A binder at this site has to suit two kinds of chemistry at once. Aliphatic and aromatic side chains, which tend to avoid water, lie close to amides, charged groups and backbone atoms that need hydrogen-bond partners once they are covered. The target is a GIY-YIG domain-containing protein from unclassified Candidatus Saccharibacteria, and the binder is a 121-residue nanobody.

Target sequence: MSLKAYFTSDQFYDMDGPHTSVEPLLKKSGVYLITTRHQDNTHKVIDVGESHNVHERVSSHDRSQEWQKHIADTLYVSTLYCNEQTRMIIEQQLRMFHKPPVGVR

Starting nanobody: QVQLQESGGGLVQAGGSLRLSCAASRSIFRRYNMNWYRQPPGMQRELVATINLLSAADYADSVKGRFTISRDRARNTVYLQMNSLKPEDTGVYYCNAEGYSRSGRRDGDYWGQGTQVTVSS

This is the structural model for those sequences.
């Protein structure tokens, strides 16, 4: 499964997902996208993050309540695994484009 | 109408196992983090386990390694598998759902009726 995560009007990353569980997430370096699905079947971005271990980062409960505040139907997570320099660039691009309600501006 | 319904409690000998279930409405299951609390006799209710909407679990130190919380999306049900039970696990176990509105305002704090778990020595 894949989710297109745009970072300009016509450029995107193909993300693995969307998933409703952390179970398929890998303990690898990458970027994660927290989304919710609206009635028109589009996903809105709630949060963007990066980590050396995506599975552990998303499994943490420290942001869980903040994500919950922004749900339309339910929560989803999508991932893109890549090295440290790349994950920092991608996270910044996605945050700048989507301006998610959770995390630092 | 009942939003959360627990089942699976009972009497069990120390060292035994029980599996608790919490059936939730679809709307609660899809939007709310789910918790198990317990109330030991004569004591305050305490958090036992939590599972978020992405199925990430966390546990009280007293039950880590013995209890497992899980979600079944097909059945809108949360489970608590309790192994290696001890007399101090005795109490009424409550399923709880907590959530917020899209504006960030708290819009739900749902509790089941509770199910009794008694662990004999």
């Amino acid at each position: 499964m894949s989710l297109k995560a745009y970072f300009t009007s016509d450029q995107f990353y193909d993300m693995d997902g969307p998933h409703t569980s952390v179970e398929p997430l890998l303990k690898k370096s990458g970027v994660y996208l927290i989304t919710t699905r609206h009635q028109d079947n589009t996903h809105k971005v709630i949060d963007v993050g990066e980590s050396h271990n995506v599975h552990e980062r998303v499994s943490s409960h420290d942001r869980s309540q903040e994500w919950q505040k922004h749900i339309a139907d339910t929560l989803y997570v999508s991932t893109l695994y890549c090295n440290e320099q790349t994950r920092m660039i991608i996270e910044q691009q996605l945050r700048m484009f989507h301006k998610p309600p959770v995390g630092v501006r | 109408q009942v939003q959360l319904q627990e089942s699976g409690g009972g009497l069990v000998q120390a060292g035994g196992s029980l599996r608790l279930s919490c059936a939730a409405s679809r709307s609660i299951f899809r939007r709310y983090n789910m918790n198990w609390y317990r109330q030991p006799p004569g004591m305050q209710r305490e958090l036992v386990a939590t599972i978020n909407l992405l199925s990430a679990a966390d546990y009280a130190d007293s039950v880590k390694g013995r209890f497992t919380i899980s979600r079944d999306r097909a059945r809108n049900t949360v489970y608590l598998q309790m192994n290696s039970l001890k007399p101090e696990d005795t109490g009424v176990y409550y399923c709880n759902a907590e959530g917020y509105s899209r504006s960030g305002r708290r819009d739900g704090d749902y509790w089941g009726q509770g199910t009794q778990v008694t662990v004999s020595s």

All structures and outcomes here come from computation, not measurement. Numbering runs sequentially along each chain and follows no antibody scheme. Every replacement is in the binder and is made on the working design, the best so far, which is also the basis for comparison.

## Design 1: positions 56 and 101

Together, p.Ala56Met and p.Ser101Pro are predicted to render the binder far less sticky toward the target. In the starting nanobody, Ala56 in CDR2 rests against target Ser59 and makes a backbone hydrogen bond to His61, while Ser101 in CDR3 only grazes target Lys69. The variant cannot be placed reliably. Crowding by methionine and a loop constrained by proline are both possible causes.

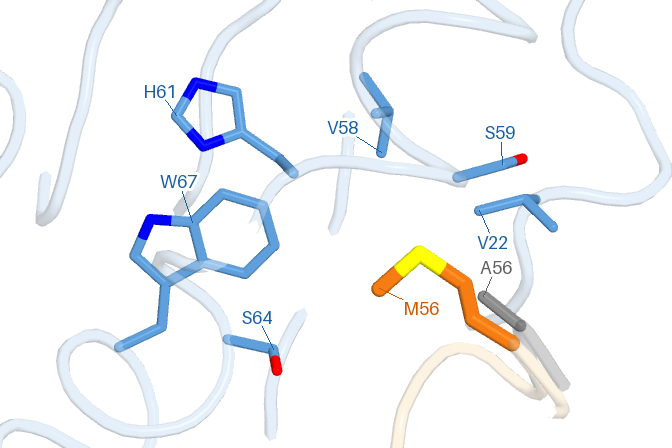
The p.Ala56Met site near target Ser59 and His61, with the old side chain gray, the new one orange and target residues blue. In every panel, a dashed line is a polar contact in that particular model; the description keeps to bonds found in a majority of the models.

## Design 2: positions 53 and 58

With p.Leu53Phe and p.Asp58Gln, predicted binding deteriorates sharply. Both positions lie in CDR2, where Leu53 leans on target Leu75 and Asp58 hardly reaches target His61. No dependable model of the new complex emerges. The rigid ring may fit poorly where leucine sits, but its effect cannot be separated from the lost charge at 58.

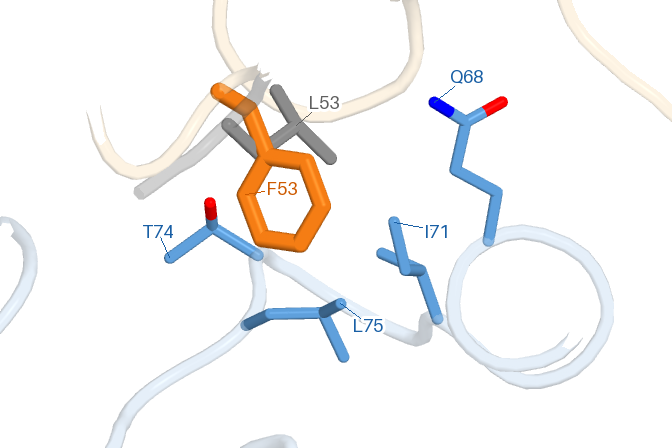
The p.Leu53Phe site with target Gln68, Ile71, Thr74 and Leu75.

## Design 3: positions 31 and 54

With p.Arg31Thr and p.Leu54Gln in place, the binder is expected to bind far worse. Binder Leu54 nestles among target Thr20, Trp67, Leu75, Tyr76 and Val77, and Arg31 in CDR1 contacts target Gln68 and Ile71. The new contacts are uncertain, although a polar amide is plausibly costly in leucine's largely hydrophobic surroundings. The starting nanobody remains the working design.

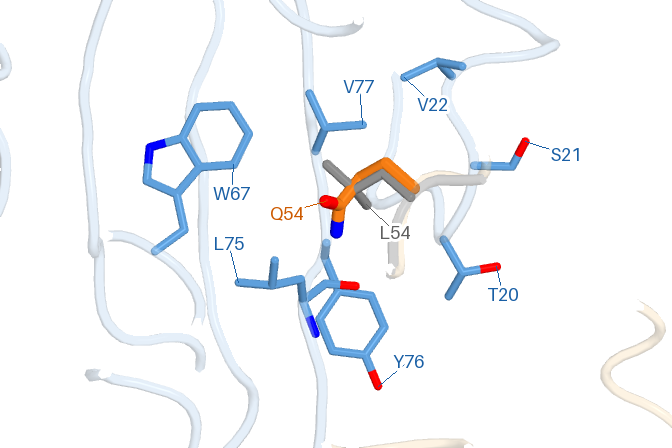
The p.Leu54Gln variant laid onto the earlier design's pose, near target Trp67, Leu75 and Val77.

## Design 4: positions 30 and 31

Due to p.Arg30Leu and p.Arg31Gln, the modelled interaction is reinforced. Binder Arg30 forms a salt bridge with target Asp73 but also sits near the positive charge of target Arg37. Leu30 gives up both while keeping the packing and backbone hydrogen bond to target Thr74.

Gln31 preserves arginine's contacts with target Gln68 and Ile71 and adds hydrogen bonds to the backbone of Ala72 and Asp73. Binder Asn33 also gains a bond to target Gln68. Less repulsion and a well-placed amide may both contribute, and both replacements are carried forward.

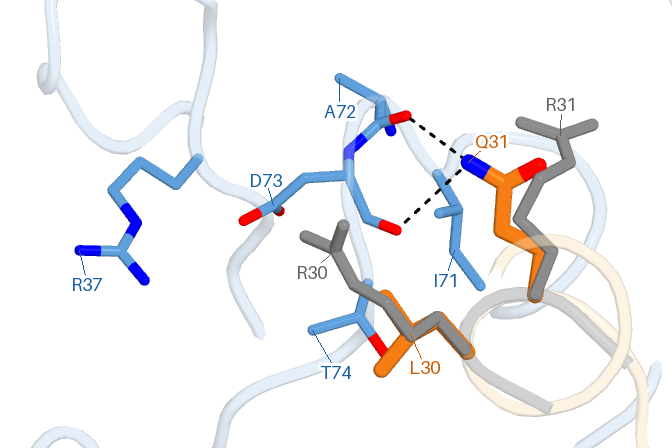
The p.Arg30Leu and p.Arg31Gln sites with target Arg37, Ala72, Asp73 and Thr74.

## Design 5: positions 30 and 99

The pair p.Leu30Tyr and p.Gly99Phe makes the binder much less sticky in the prediction. Tyr30 holds target Thr74 just as leucine does. In CDR3, Gly99 brushes target Gln65, whereas Phe99 finds no lasting partner. Despite some new contacts elsewhere, binder Gln31 loses its backbone bond to target Gln68 and binder Leu54 loses target Val77, suggesting that the added bulk disturbs the overall fit.

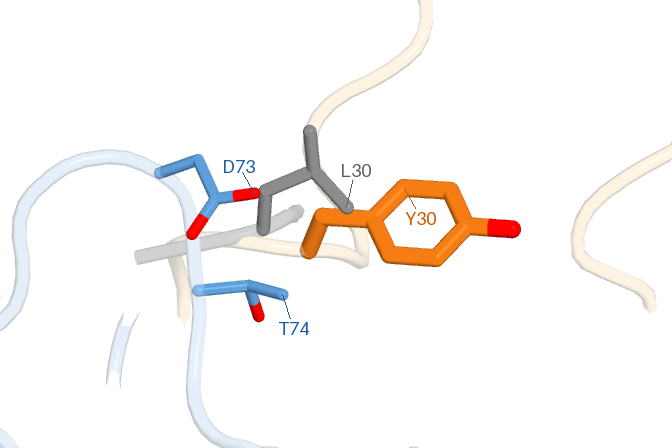
The p.Leu30Tyr site beside target Asp73 and Thr74.

## Design 6: positions 53 and 98

For p.Leu53Gly with p.Glu98Asp, computed binding falls far below that of the working design. Glycine has no side chain to lay against target Leu75. In CDR3, Glu98 bonds to target Gln65 and Gln68, but the shorter Asp98 reaches only Gln68. Binder Leu30 also cedes target Thr74 to its neighbour Gln31, so shrinking these side chains may unseat CDR1.

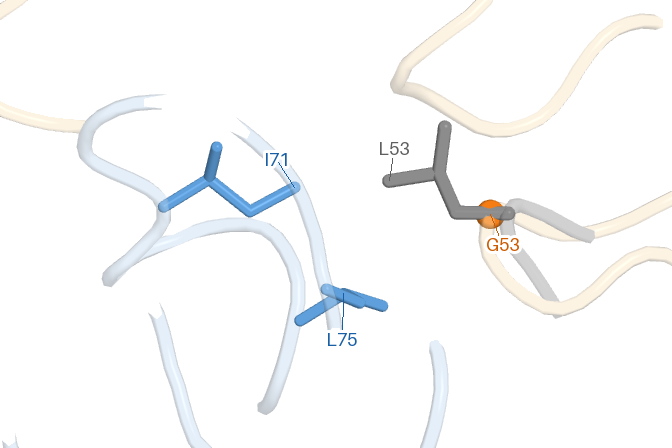
The p.Leu53Gly site with target Ile71 and Leu75.

## Design 7: positions 55 and 102

Carrying p.Ser55Leu and p.Arg102Glu, the binder is predicted to bind much more weakly. Ser55 in CDR2 only skims target Ser21 and Val22, as Arg102 in CDR3 does target Lys69 and Ile71. A glutamate near a lysine might look attractive, yet the variant has no trustworthy placement. Such faint original contacts do not explain the loss.

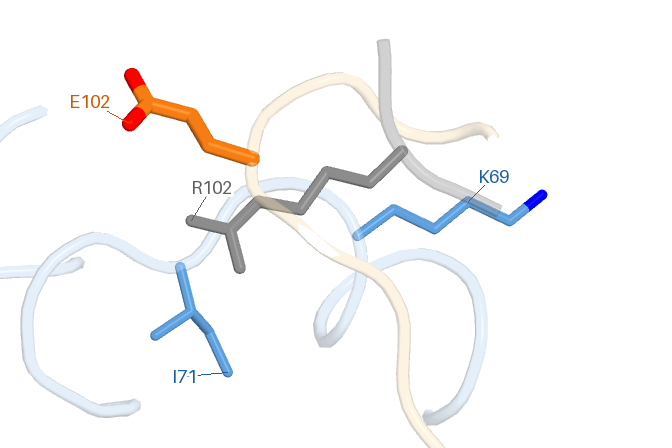
The p.Arg102Glu variant laid onto the earlier design's pose, beside target Lys69 and Ile71.

## Design 8: positions 30 and 58

Owing to p.Leu30Gly and p.Asp58Ser, the predicted interaction is undermined. Gly30 keeps the backbone bond to target Thr74 but loses the packing there, and neighbouring Gln31 loses its bonds to target Gln68 and Ala72. Ser58 lies against target His61, as Asp58 does in the working design. This hints at a looser CDR1, though neither replacement is tested alone.

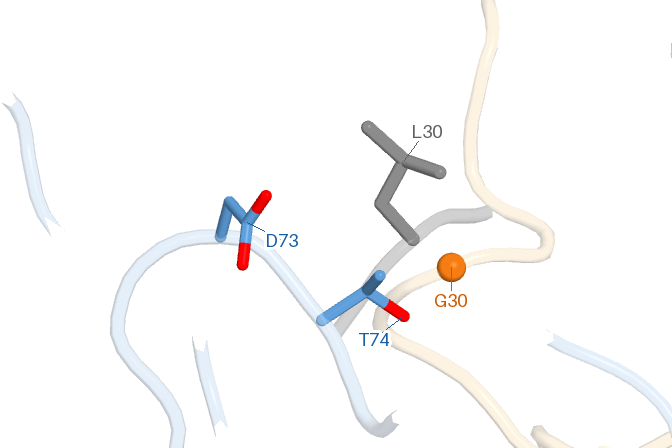
The p.Leu30Gly site next to target Asp73 and Thr74.

## Design 9: positions 33 and 54

In the model, p.Asn33Ser and p.Leu54Val leave the binder far less sticky. Ser33 in CDR1 retains asparagine's hydrogen bond to target Gln68. Val54 keeps the backbone bond to target Val22 and packs there, but gives up Thr20, Trp67, Leu75, Tyr76 and Val77. Valine is probably too short for this patch, and backbone bonds from binder Gln31, Ala56 and Glu98 disappear as well.

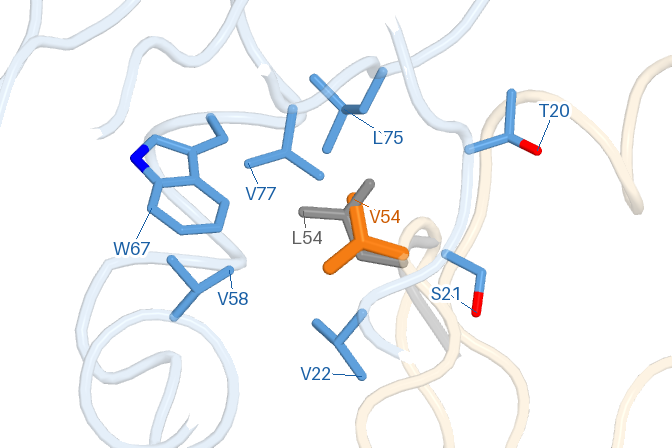
The p.Leu54Val site among target Thr20, Val22, Trp67, Leu75 and Val77.

## Design 10: positions 31 and 32

After p.Gln31His and p.Tyr32Trp, predicted binding deteriorates greatly. Binder Gln31 bonds to the target backbone at Ala72 and Asp73, while Tyr32 has only marginal contact with target Gln68. The new arrangement is unresolved. Histidine may be unable to copy glutamine's bonding geometry, or tryptophan may crowd CDR1.

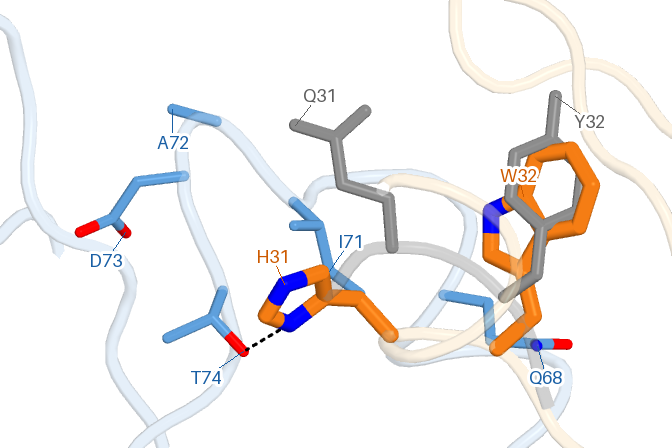
The p.Gln31His and p.Tyr32Trp sites with target Gln68, Ile71, Ala72 and Asp73.

## Design 11: positions 53 and 58

With p.Leu53Gly and p.Asp58Glu in place, the binder is expected to hold the target far less well. Glu58 keeps aspartate's contact with target His61 and adds a bond to its backbone. However, Gly53 all but loses target Leu75, the binder shifts, and its Leu30 leaves target Thr74. Both designs with Gly53 lose that CDR1 contact, suggesting that a side chain here helps seat the nanobody.

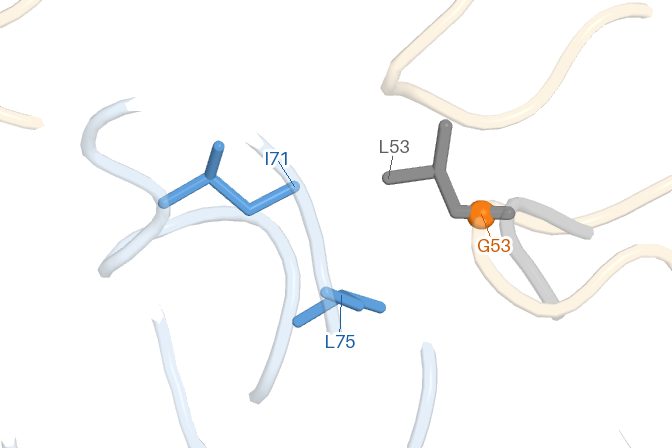
Target Ile71 and Leu75 beside the p.Leu53Gly site.

## Design 12: positions 53 and 100

Through p.Leu53Ile and p.Tyr100Phe, the computed interaction is strengthened. Ile53 keeps target Leu75 and also meets Gln68. Binder Tyr100 lies against target Gln68 and Lys69, and Phe100 retains only Gln68. Binder Asn52 gains contact with target Ser64, although hydrogen bonds from binder Asn33, Ala56 and Glu98 are lost.

These mixed changes do not clearly explain the gain, which may reflect better packing or the removal of a hydroxyl that is costly to shield from water. Both replacements join the working design.

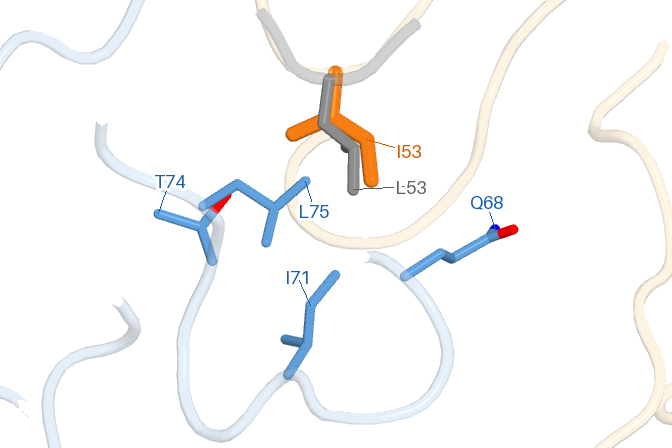
The p.Leu53Ile site with target Gln68, Ile71, Thr74 and Leu75.

## Design 13: positions 31 and 100

Introducing p.Gln31Asp and p.Phe100Tyr renders the modelled binder much less sticky. Asp31 keeps none of glutamine's contacts with target Gln68, Ile71, Ala72 and Asp73, and Tyr100 scarcely meets the target Gln68 on which phenylalanine rests. A carboxylate cannot donate hydrogen bonds as an amide does and may be repelled by target Asp73, though the restored hydroxyl could share responsibility.

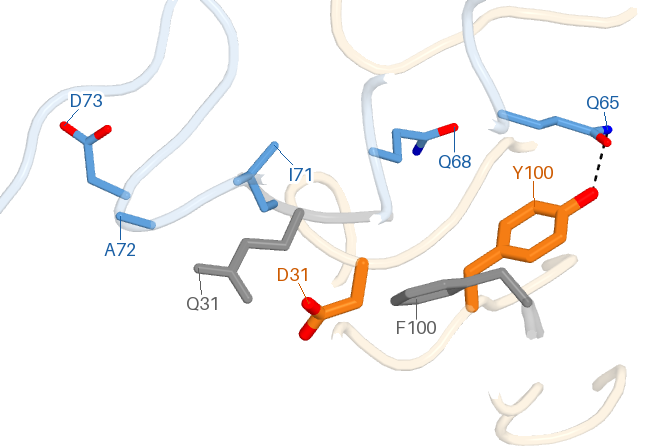
The p.Gln31Asp and p.Phe100Tyr sites with target Gln65, Gln68, Ala72 and Asp73.

## Design 14: positions 33 and 57

With p.Asn33Leu and p.Ala57Phe, expected binding drops steeply relative to the working design. Beforehand, binder Asn33 is only loosely in touch with target Ser64, Gln65 and Gln68, as is Ala57 in CDR2 with target His61. The variant yields no credible binding geometry. Larger hydrophobic groups may suit this polar helical surface poorly, but the contacts cannot settle that.

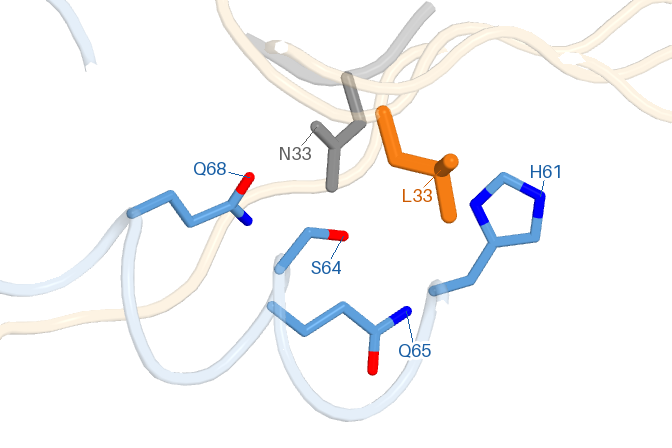
The p.Asn33Leu site with target His61, Ser64, Gln65 and Gln68.

## Design 15: positions 52 and 53

With p.Asn52Thr and p.Ile53Leu in place, the binder is predicted to bind better. Thr52 in CDR2 contacts target His61 and Ser64, as asparagine does, and the restored Leu53 keeps target Leu75 while releasing Gln68. Binder Glu98 gains a hydrogen bond to target His61, which binder Asp58 no longer lies against, and binder Phe100 gains target Lys69. The compact, branched threonine may let CDR3 settle more favorably, though its effect is not isolated. Both replacements are kept.

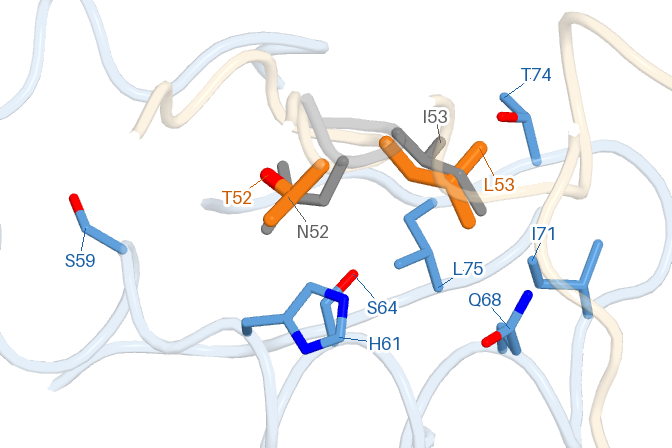
The p.Asn52Thr and p.Ile53Leu sites with target His61, Ser64, Gln68 and Leu75.

## Design 16: positions 54 and 55

Due to p.Leu54Met and p.Ser55Gln, the modelled interaction is weakened. Met54 keeps several of leucine's contacts, including the backbone bond to target Val22, but trades the aromatic Trp67 and Tyr76 for Ser21 and Ile34. Gln55 presses on target Ser21, which the original serine only grazes. Leucine's branched shape seems to match the patch better than a flexible, unbranched chain, although Gln55 may also carry a cost.

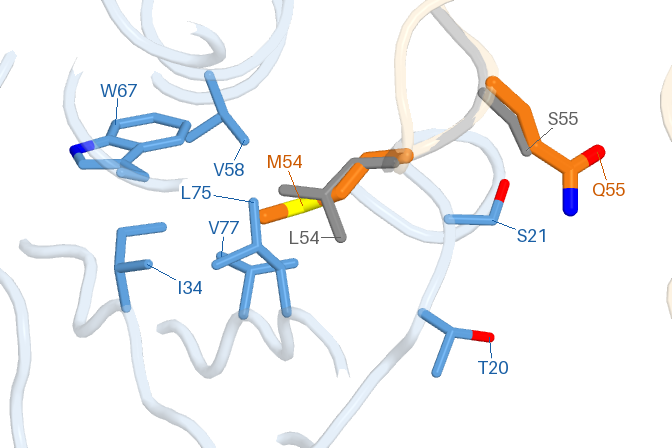
The p.Leu54Met and p.Ser55Gln sites with target Ser21, Ile34, Trp67 and Leu75.

## Design 17: positions 30 and 100

Restoring starting residues through p.Leu30Arg and p.Phe100Tyr is predicted to make the binder far less sticky. Arg30 keeps target Thr74 and regains the salt bridge with Asp73, along with its closeness to Arg37. Tyr100 adds target Gln65 to phenylalanine's contacts, while binder Glu98 loses its bond to target His61. Charge repulsion or the cost of covering polar groups may outweigh the added contacts. Neither replacement is kept.

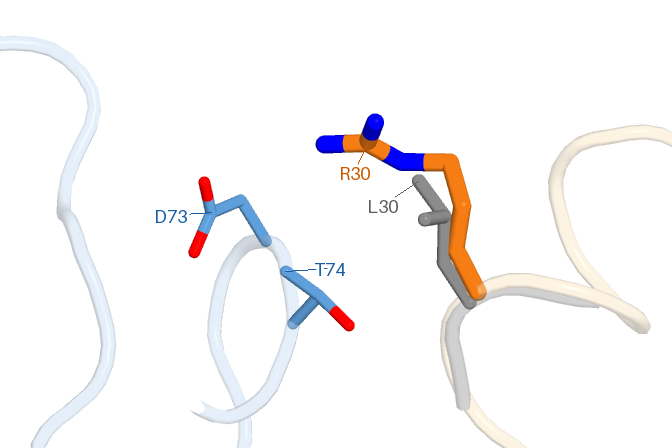
The p.Leu30Arg site beside target Asp73 and Thr74.

## What the predictions favor

The best overall is design 15, which is predicted to bind far better than the starting nanobody and has a confidently modelled interface. It differs from the start by p.Arg30Leu, p.Arg31Gln, p.Asn52Thr and p.Tyr100Phe.

Final nanobody: QVQLQESGGGLVQAGGSLRLSCAASRSIFLQYNMNWYRQPPGMQRELVATITLLSAADYADSVKGRFTISRDRARNTVYLQMNSLKPEDTGVYYCNAEGFSRSGRRDGDYWGQGTQVTVSS

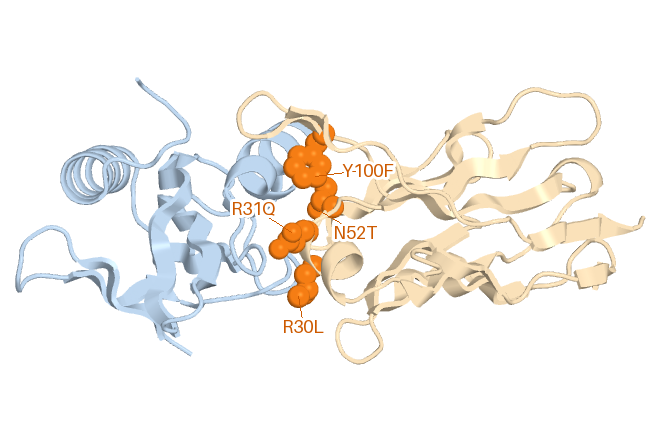
The whole final complex, with the target pale blue, the binder pale orange and side chains that differ from the start as orange spheres.

Because replacements come in pairs, preferences at single positions are inferences. In CDR2, the predictions favor leucine at 54, which reaches the patch around target Trp67, Leu75, Tyr76 and Val77 while its backbone pairs with Val22. They also favor leucine or isoleucine at 53 against target Leu75, and compact residues, Thr52 and Ala56, near target Ser59, His61 and Ser64.

In CDR1, they favor an uncharged aliphatic side chain at 30 against target Thr74, glutamine at 31 to bond with the target backbone at Ala72 and Asp73, and asparagine at 33 facing target Ser64 and Gln68. In CDR3, they favor phenylalanine at 100 over target Gln68 and Lys69, with glutamate at 98 reaching target His61.

The choices to avoid, on these predictions, are a shorter, polar or unbranched residue at 54, glycine or an aromatic ring at 30 or 53, a charge at 30 or 31, and extra bulk at 32, 55 to 57 or 99. The models favor side chains matched to the local shape and polarity, and an added salt bridge or hydrogen bond is no assurance of a gain.